User: A tyrosine with a pair of lysines one helical turn away marks this site on the bacterial RNA polymerase sigma-70 factor.

The target sequence is MQLISNLDDFELMTLLKADNELAFGEIFKRFDSLLYIYAYKKLQNSEEAKDIVQEVFVHLWRNRKDFELKTTLPGYLYKAVLNKILNVIARKQSETKYISSLQHAIDSDALSADFLIREKDITILIEREIAALPPKMREVFELRKNQYLSNREIAQQLGISEQTVETHMKRALKILRTKLGILIYFCHIL

The starting minibinder, 66 residues long, is PRRRRGDDDDDEEDERVFELAVEFKRQVPPRYLALFYLLVRIQVFLDLSVSEVRANLERFLRRIRQ

Co-folded model of the target and the binder:
Amino acid sequence: MQLISNLDDFELMTLLKADNELAFGEIFKRFDSLLYIYAYKKLQNSEEAKDIVQEVFVHLWRNRKDFELKTTLPGYLYKAVLNKILNVIARKQSETKYISSLQHAIDSDALSADFLIREKDITILIEREIAALPPKMREVFELRKNQYLSNREIAQQLGISEQTVETHMKRALKILRTKLGILIYFCHIL
Amino acid sequence: PRRRRGDDDDDEEDERVFELAVEFKRQVPPRYLALFYLLVRIQVFLDLSVSEVRANLERFLRRIRQ
């Protein structure tokens, strides 16, 4: 059916440089949702994650004529998103108290309603299982995942060794993999 | 330049998983894309290794081809 959908990333970038909007649309379709998954993992904020991914694609379109692929297109896009994420996180660290309060607000469900509904359901399930973790494990896990702190930073904050932080993280992930791993199994059956 | 809070190895592993997911997405029929994204989301949350993600995604593709 569609020749565009069969093109490799290099061919799409060549067309993009020639102002081909269909090639841009195909690039967006290939990477948008996966980039969002990673932006959300790091930001824990749906609106910020969507904005960053959109900014990367706007930048790609605007600067298309000057782009040369140095590595792979997925690698470029991932690093572009990561760089923007790190900038947002740096700002949040200077505003940590306010950001934490705002993150209790509900998620936006605007652009990809079906995807966002499924994300909301998974988020609720994941939060339930995190809340069920033993208190010491949960504390370490939440600092690592929600505040994006290193093991060293967590150890300093909690007054424990880095080895103890690592052990708590490994055990927390083992419990969560046990409880949530069934979802992976259901994906394979369905 | 200093990482703000992350471990360099964690970000590199995440990039490798992302690129792997992009590779596998090309083989997923549109009707299974929502399930594919769910599978990727769960594995990313659980911090599964590249090898674990690959094994699970390979198993997923085998199932949907049947």

How does it sit on the target?

Advisor: Its first helix crosses that tyrosine, target Y38, beside K41 and K42. Its second reaches a hydrophobic patch around target I126 and L180, and its third lies near target H188. All structures and binding effects here are computed, not measured. Each mutant is compared with the current lead, initially the starting design.

User: Binder D14, in the first helix, rests on target Y38, hydrogen-bonds to its backbone and forms salt bridges with K41 and K42. Would D14I be preferred for engaging the target?

Advisor: No, the starting design is predicted to bind far better. The mutant cannot be placed reliably, so its contacts are unknown. Isoleucine probably fails because it offers the lysines neither charge nor hydrogen bonds.

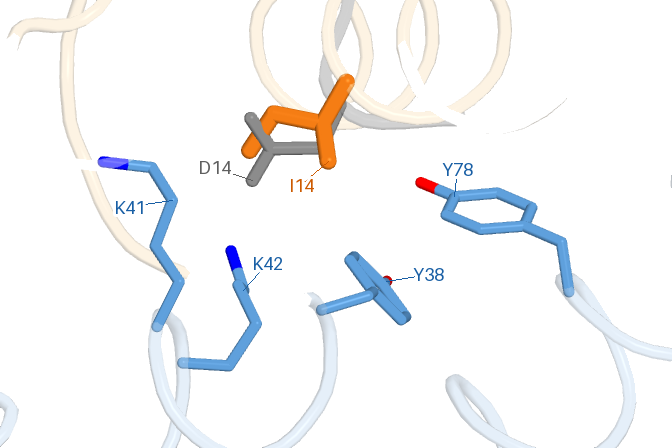
D14I near target Y38, K41, K42 and Y78, with the old side chain gray, the new one orange and target residues blue. Each close-up shows one of several predicted models, with close polar atoms joined by dashes; the text goes by what most predictions agree on, which may be fewer bonds.

User: Binder Y37, in the second helix, lies against target S33, L34, I37 and F115. If Y37D were made, would binding suffer?

Advisor: No, predicted binding improves, and this becomes the current lead. Aspartate gives up the ring's packing and hydrogen-bonds to target S33. Binder K25 also switches to S33 from the backbone of target K29 and R30. A small polar group may suit this serine better than a bulky ring.

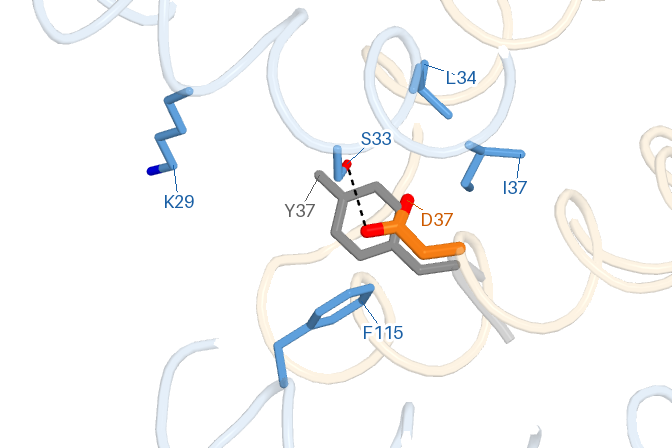
Y37D with target K29, S33, L34, I37 and F115.

User: Next door, binder L38 touches target I122. Does L38Q bring about stronger binding?

Advisor: Yes, stronger binding is predicted, so the current lead now carries Y37D and L38Q. Glutamine keeps I122 and reaches target I117, while binder V22 regains a contact with target P74. Its methylenes may supply enough packing while the amide stays hydrated.

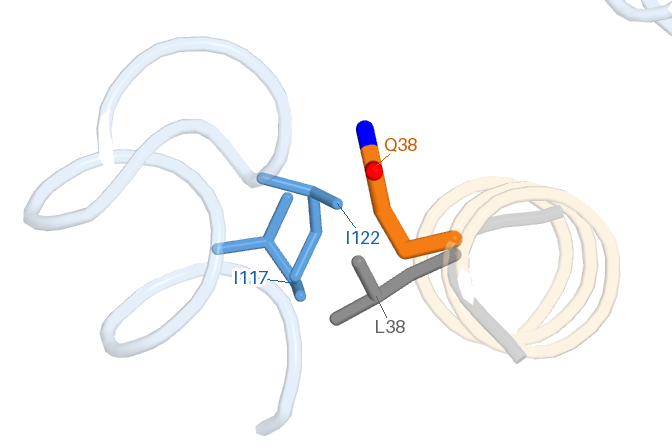
L38Q with target I117 and I122.

User: Binder D14 still sits on target Y38 and pairs with K41 and K42. Gain, loss or no change from D14Q?

Advisor: A predicted loss. Glutamine stays against Y38 and hydrogen-bonds to K42, but the salt bridges and the backbone bond disappear. A neutral amide seems an incomplete replacement for the negative charge.

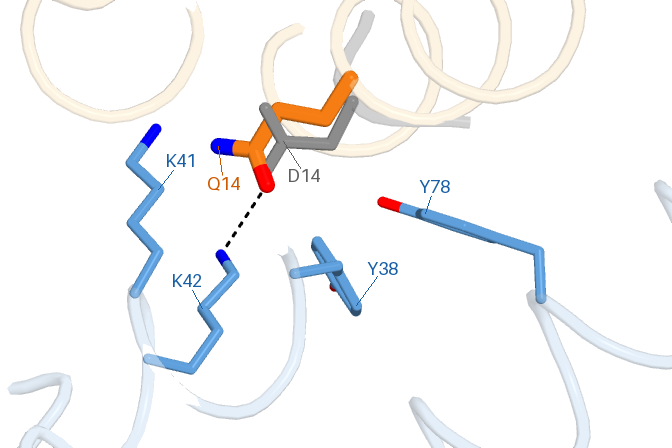
D14Q with target Y38, K41, K42 and Y78.

User: Binder Y32, in the second helix, has no lasting contact with the target. Summarise the binding consequence of Y32F.

Advisor: Essentially unaltered binding in the prediction, so the current lead stays. Phenylalanine makes no lasting contact either, which suggests the hydroxyl contributes little.

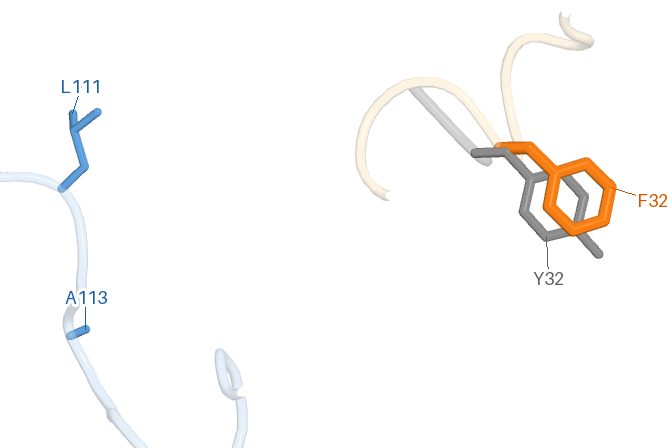
Y32F with target L111 and A113.

User: Binder R5, early in the first helix, has no persistent target partner in the current lead. Does R5Q bind more tightly?

Advisor: No, modelled binding is essentially unchanged, and the substitution is not kept. Glutamine also finds no partner, so this charge appears dispensable.

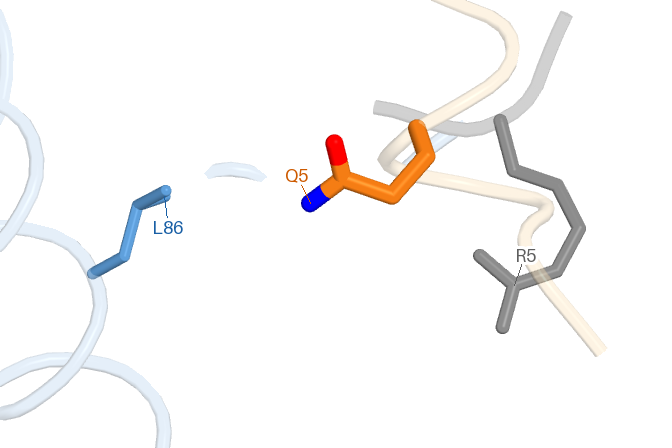
R5Q near target L86, with the old binder overlaid on the new pose.

User: Back to binder D14, with its hold on target Y38, K41 and K42. Would D14H be preferred over the current lead?

Advisor: No, the current lead is expected to bind better. Histidine preserves both the packing and the backbone bond with Y38, but loses the salt bridges. Isoleucine, glutamine and histidine all lack a negative charge, the likeliest common cause.

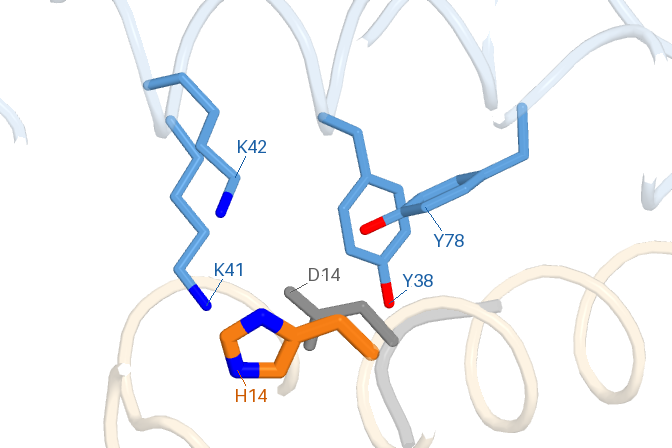
D14H with target Y38, K41, K42 and Y78.

User: Binder F60, in the third helix, only grazes target C187, H188 and L190. Would binding suffer with F60Y?

Advisor: Yes, it is predicted to suffer. Tyrosine settles more firmly against C187 and H188, but binder D14, V17 and F18 each lose contact of some kind with target Y38. The local gain may come at the cost of the first helix's fit.

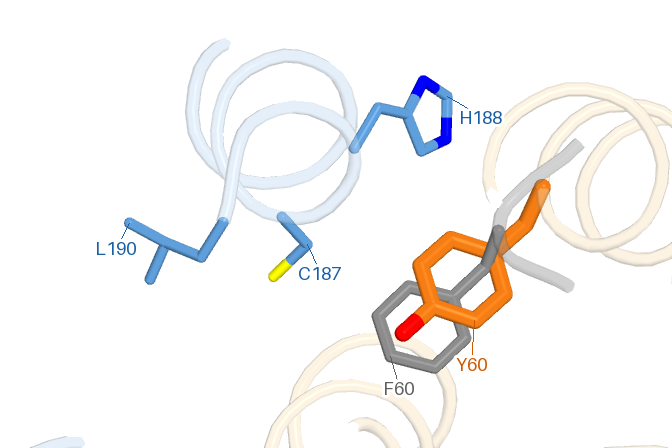
F60Y with target C187, H188 and L190.

User: Binder D11, in the first helix, forms a salt bridge with target K42. Does D11H strengthen binding?

Advisor: No, computed binding about matches the current lead, which stays. Histidine hydrogen-bonds to K42, makes a backbone hydrogen bond with target Y78 and touches L82. These contacts may offset the lost salt bridge.

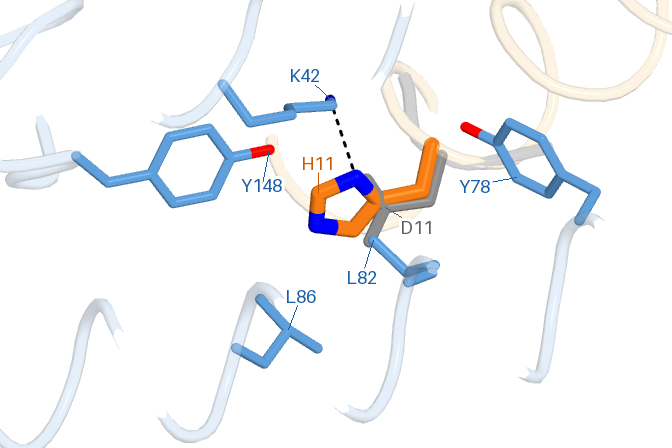
D11H with target K42, Y78, L82, L86 and Y148.

User: Binder Y32 still lacks a stable target contact. Gain, loss or no change from Y32R?

Advisor: A loss, by prediction. Arginine just brushes target L190, and the contacts do not explain the result. Since phenylalanine is tolerated, the ring might support the binder's own fold.

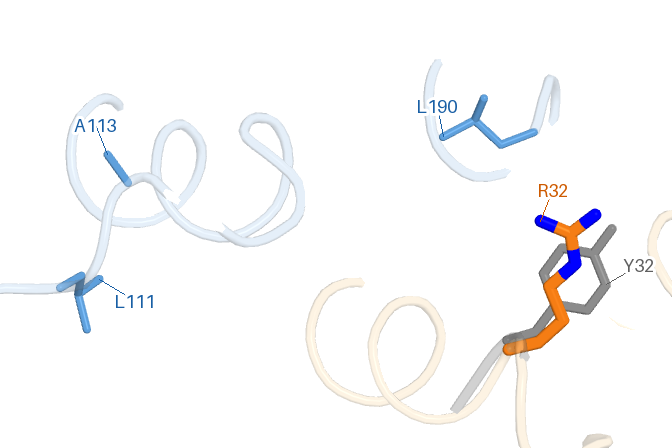
Y32R with target L111, A113 and L190.

User: Binder R3, in the N-terminal loop, makes only glancing contact with target R144. What is the binding consequence of R3Y?

Advisor: Predicted binding is about unaltered, and R3 stays. Tyrosine has no consistent contact, suggesting that this end of the binder contributes little.

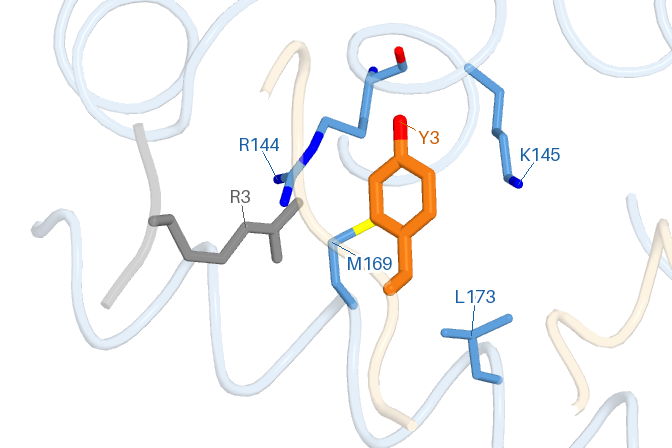
R3Y near target R144, K145, M169 and L173, with the old binder overlaid on the new pose.

User: Binder F45, late in the second helix, nestles among target I126, I130, F141, L176 and L180. Does F45I bind more tightly than the current lead?

Advisor: No, predicted binding is far weaker. Of those partners, isoleucine retains only I126. It is hydrophobic too, but its shorter, branched side chain probably cannot fill the pocket as the ring does.

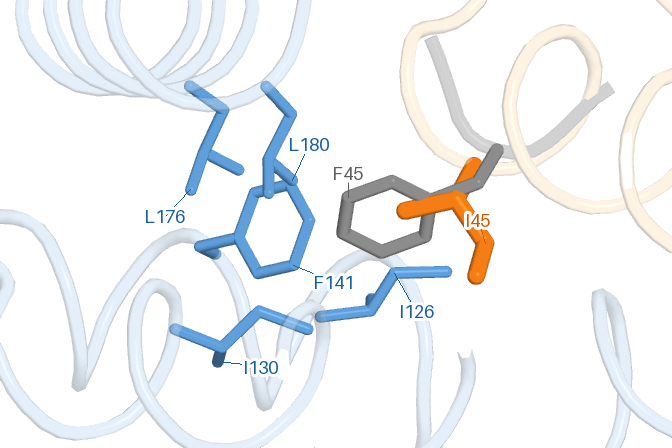
F45I with target I126, I130, F141, L176 and L180.

User: Binder F18, in the first helix, is surrounded by target L34, L35, Y38, P74 and Y78. Would F18Y be the preferred design?

Advisor: No, the current lead is predicted to bind far better. No trustworthy pose emerges for the mutant. The added hydroxyl may crowd the pocket or be buried without a partner.

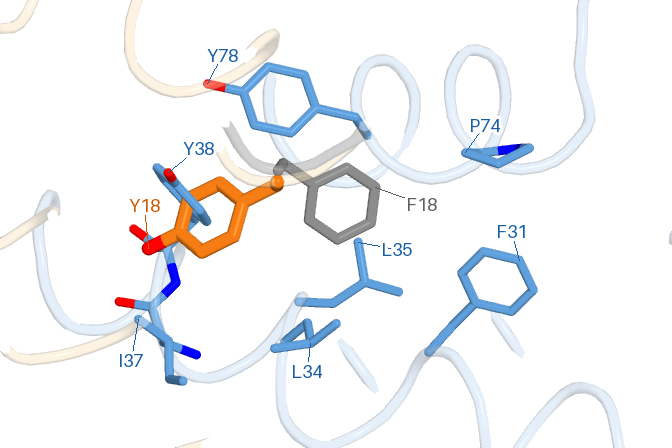
F18Y overlaid on the earlier design's pose, with target F31, L34, L35, I37, Y38, P74 and Y78.

User: Binder R26, late in the first helix, hydrogen-bonds to the backbone of target L7 and sits near the like-charged R30. Would R26H make binding suffer?

Advisor: Yes, modelled binding suffers. Histidine rests against R30 and loses the L7 bond. Arginine's reach as a hydrogen-bond donor may outweigh any repulsion.

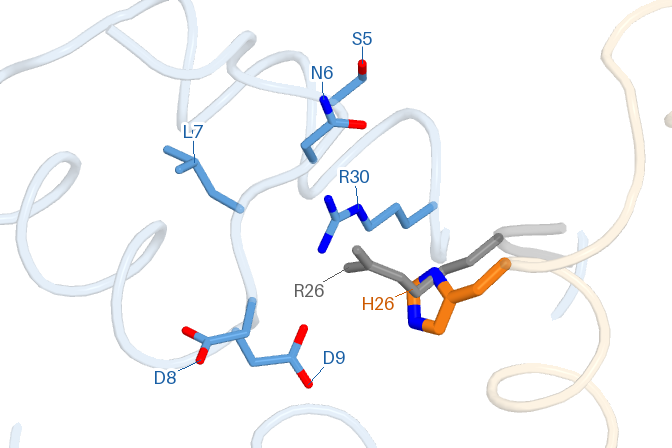
R26H with target S5, N6, L7, D8, D9 and R30.

User: Return to binder F18, amid target L34, L35, Y38, P74 and Y78. Does F18L bring about stronger binding?

Advisor: No, computed binding weakens greatly. Leucine keeps the other partners but no longer reaches L35. With tyrosine also disfavored, the pocket seems to need a full aromatic ring without a polar tip.

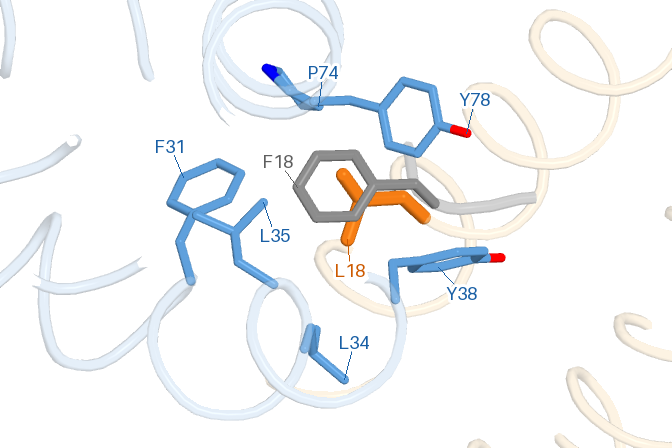
F18L with target F31, L34, L35, Y38, P74 and Y78.

User: And binder R26 again, bonded to the target L7 backbone near R30: gain, loss or no change from R26Y?

Advisor: A large predicted loss. Tyrosine leans on R30 and hydrogen-bonds to target D9 instead of L7. Both rings tried here give up the L7 bond and the positive charge, either of which may matter beside this acidic loop. The contacts do not explain why tyrosine fares worse.

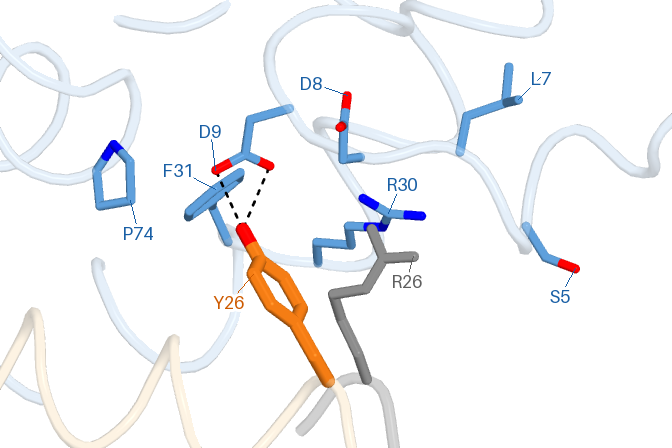
R26Y with target S5, L7, D8, D9, R30, F31 and P74.

User: Binder I42, in the second helix, touches target L180 and I184. Summarise the binding consequence of I42V.

Advisor: Enhanced predicted binding, so I42V joins the current lead. The pose shifts, and valine meets target I122, T123, I126 and L180. Binder L35 now reaches I122, and binder Q38 hydrogen-bonds to that residue's backbone. Removing a methyl group probably lets the helix seat differently against this patch.

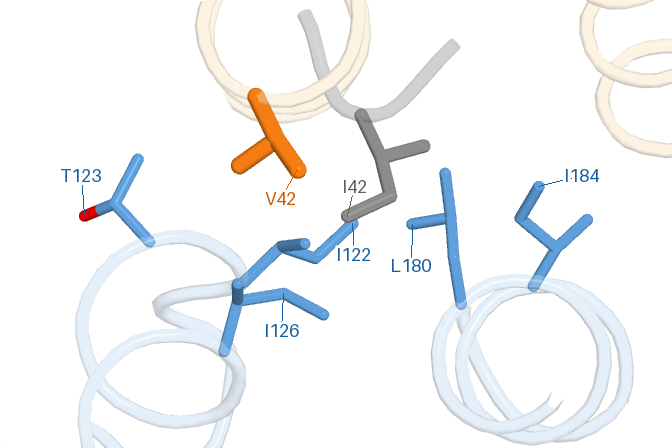
I42V with target I122, T123, I126, L180 and I184.

User: Binder V44, on the same helix, lies against target I37 and K41. Does V44A bind more tightly than the current lead?

Advisor: No, binding is predicted to be weaker. The pose moves again, and alanine touches target Y38 instead, while binder L35 loses target I122 and binder D14 slips off Y38. Valine's bulk may help brace the helix in place.

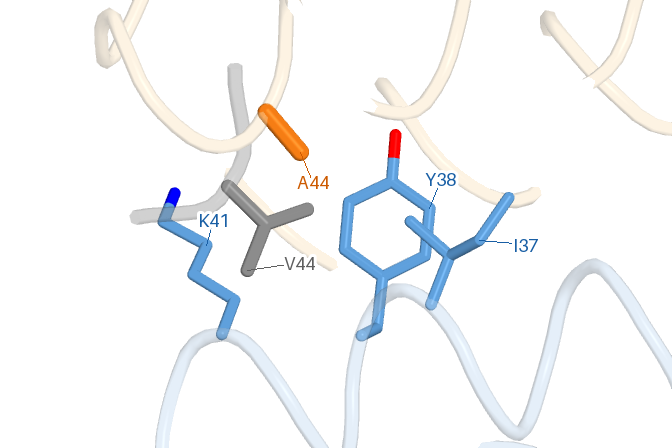
V44A with target I37, Y38 and K41.

User: Which design comes out best overall?

Advisor: The one carrying Y37D, L38Q and I42V. It is predicted to bind far better than the start, with a confidently modelled interface.

Its sequence is PRRRRGDDDDDEEDERVFELAVEFKRQVPPRYLALFDQLVRVQVFLDLSVSEVRANLERFLRRIRQ

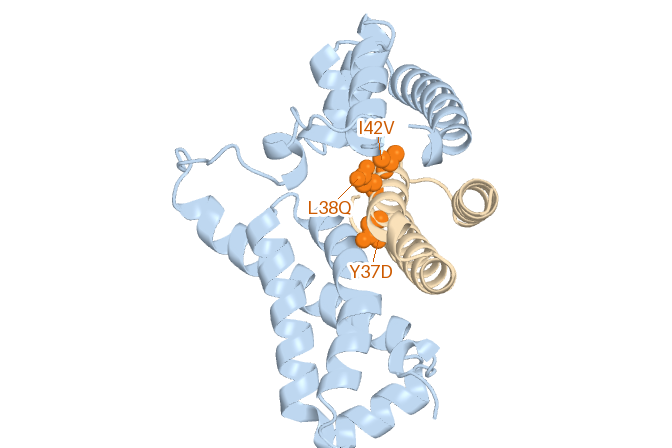
The whole final complex, with the target pale blue, the binder pale orange and side chains that differ from the start as orange spheres.

User: What does this target want from a binder?

Advisor: On the first helix, the predictions favor a negative charge at binder position 14 for target K41 and K42, phenylalanine at 18 for the pocket lined by target L34, L35, P74 and Y78, and arginine at 26, although its L7 bond is absent from the final pose.

On the second helix, they favor aspartate at 37 for target S33, glutamine at 38 beside I122, and valine at both 42 and 44, facing target I126 and I37 respectively. They also favor phenylalanine at 45, though that comparison precedes the shift in pose, after which the ring lies against target F141 and K145.

Binder positions 3, 5 and 11 tolerate the substitutions tried, and 32 accepts phenylalanine. The predictions argue against neutralizing D14, shrinking F18, V44 or F45, adding a hydroxyl to F18 or F60, and placing a ring at 26 or arginine at 32.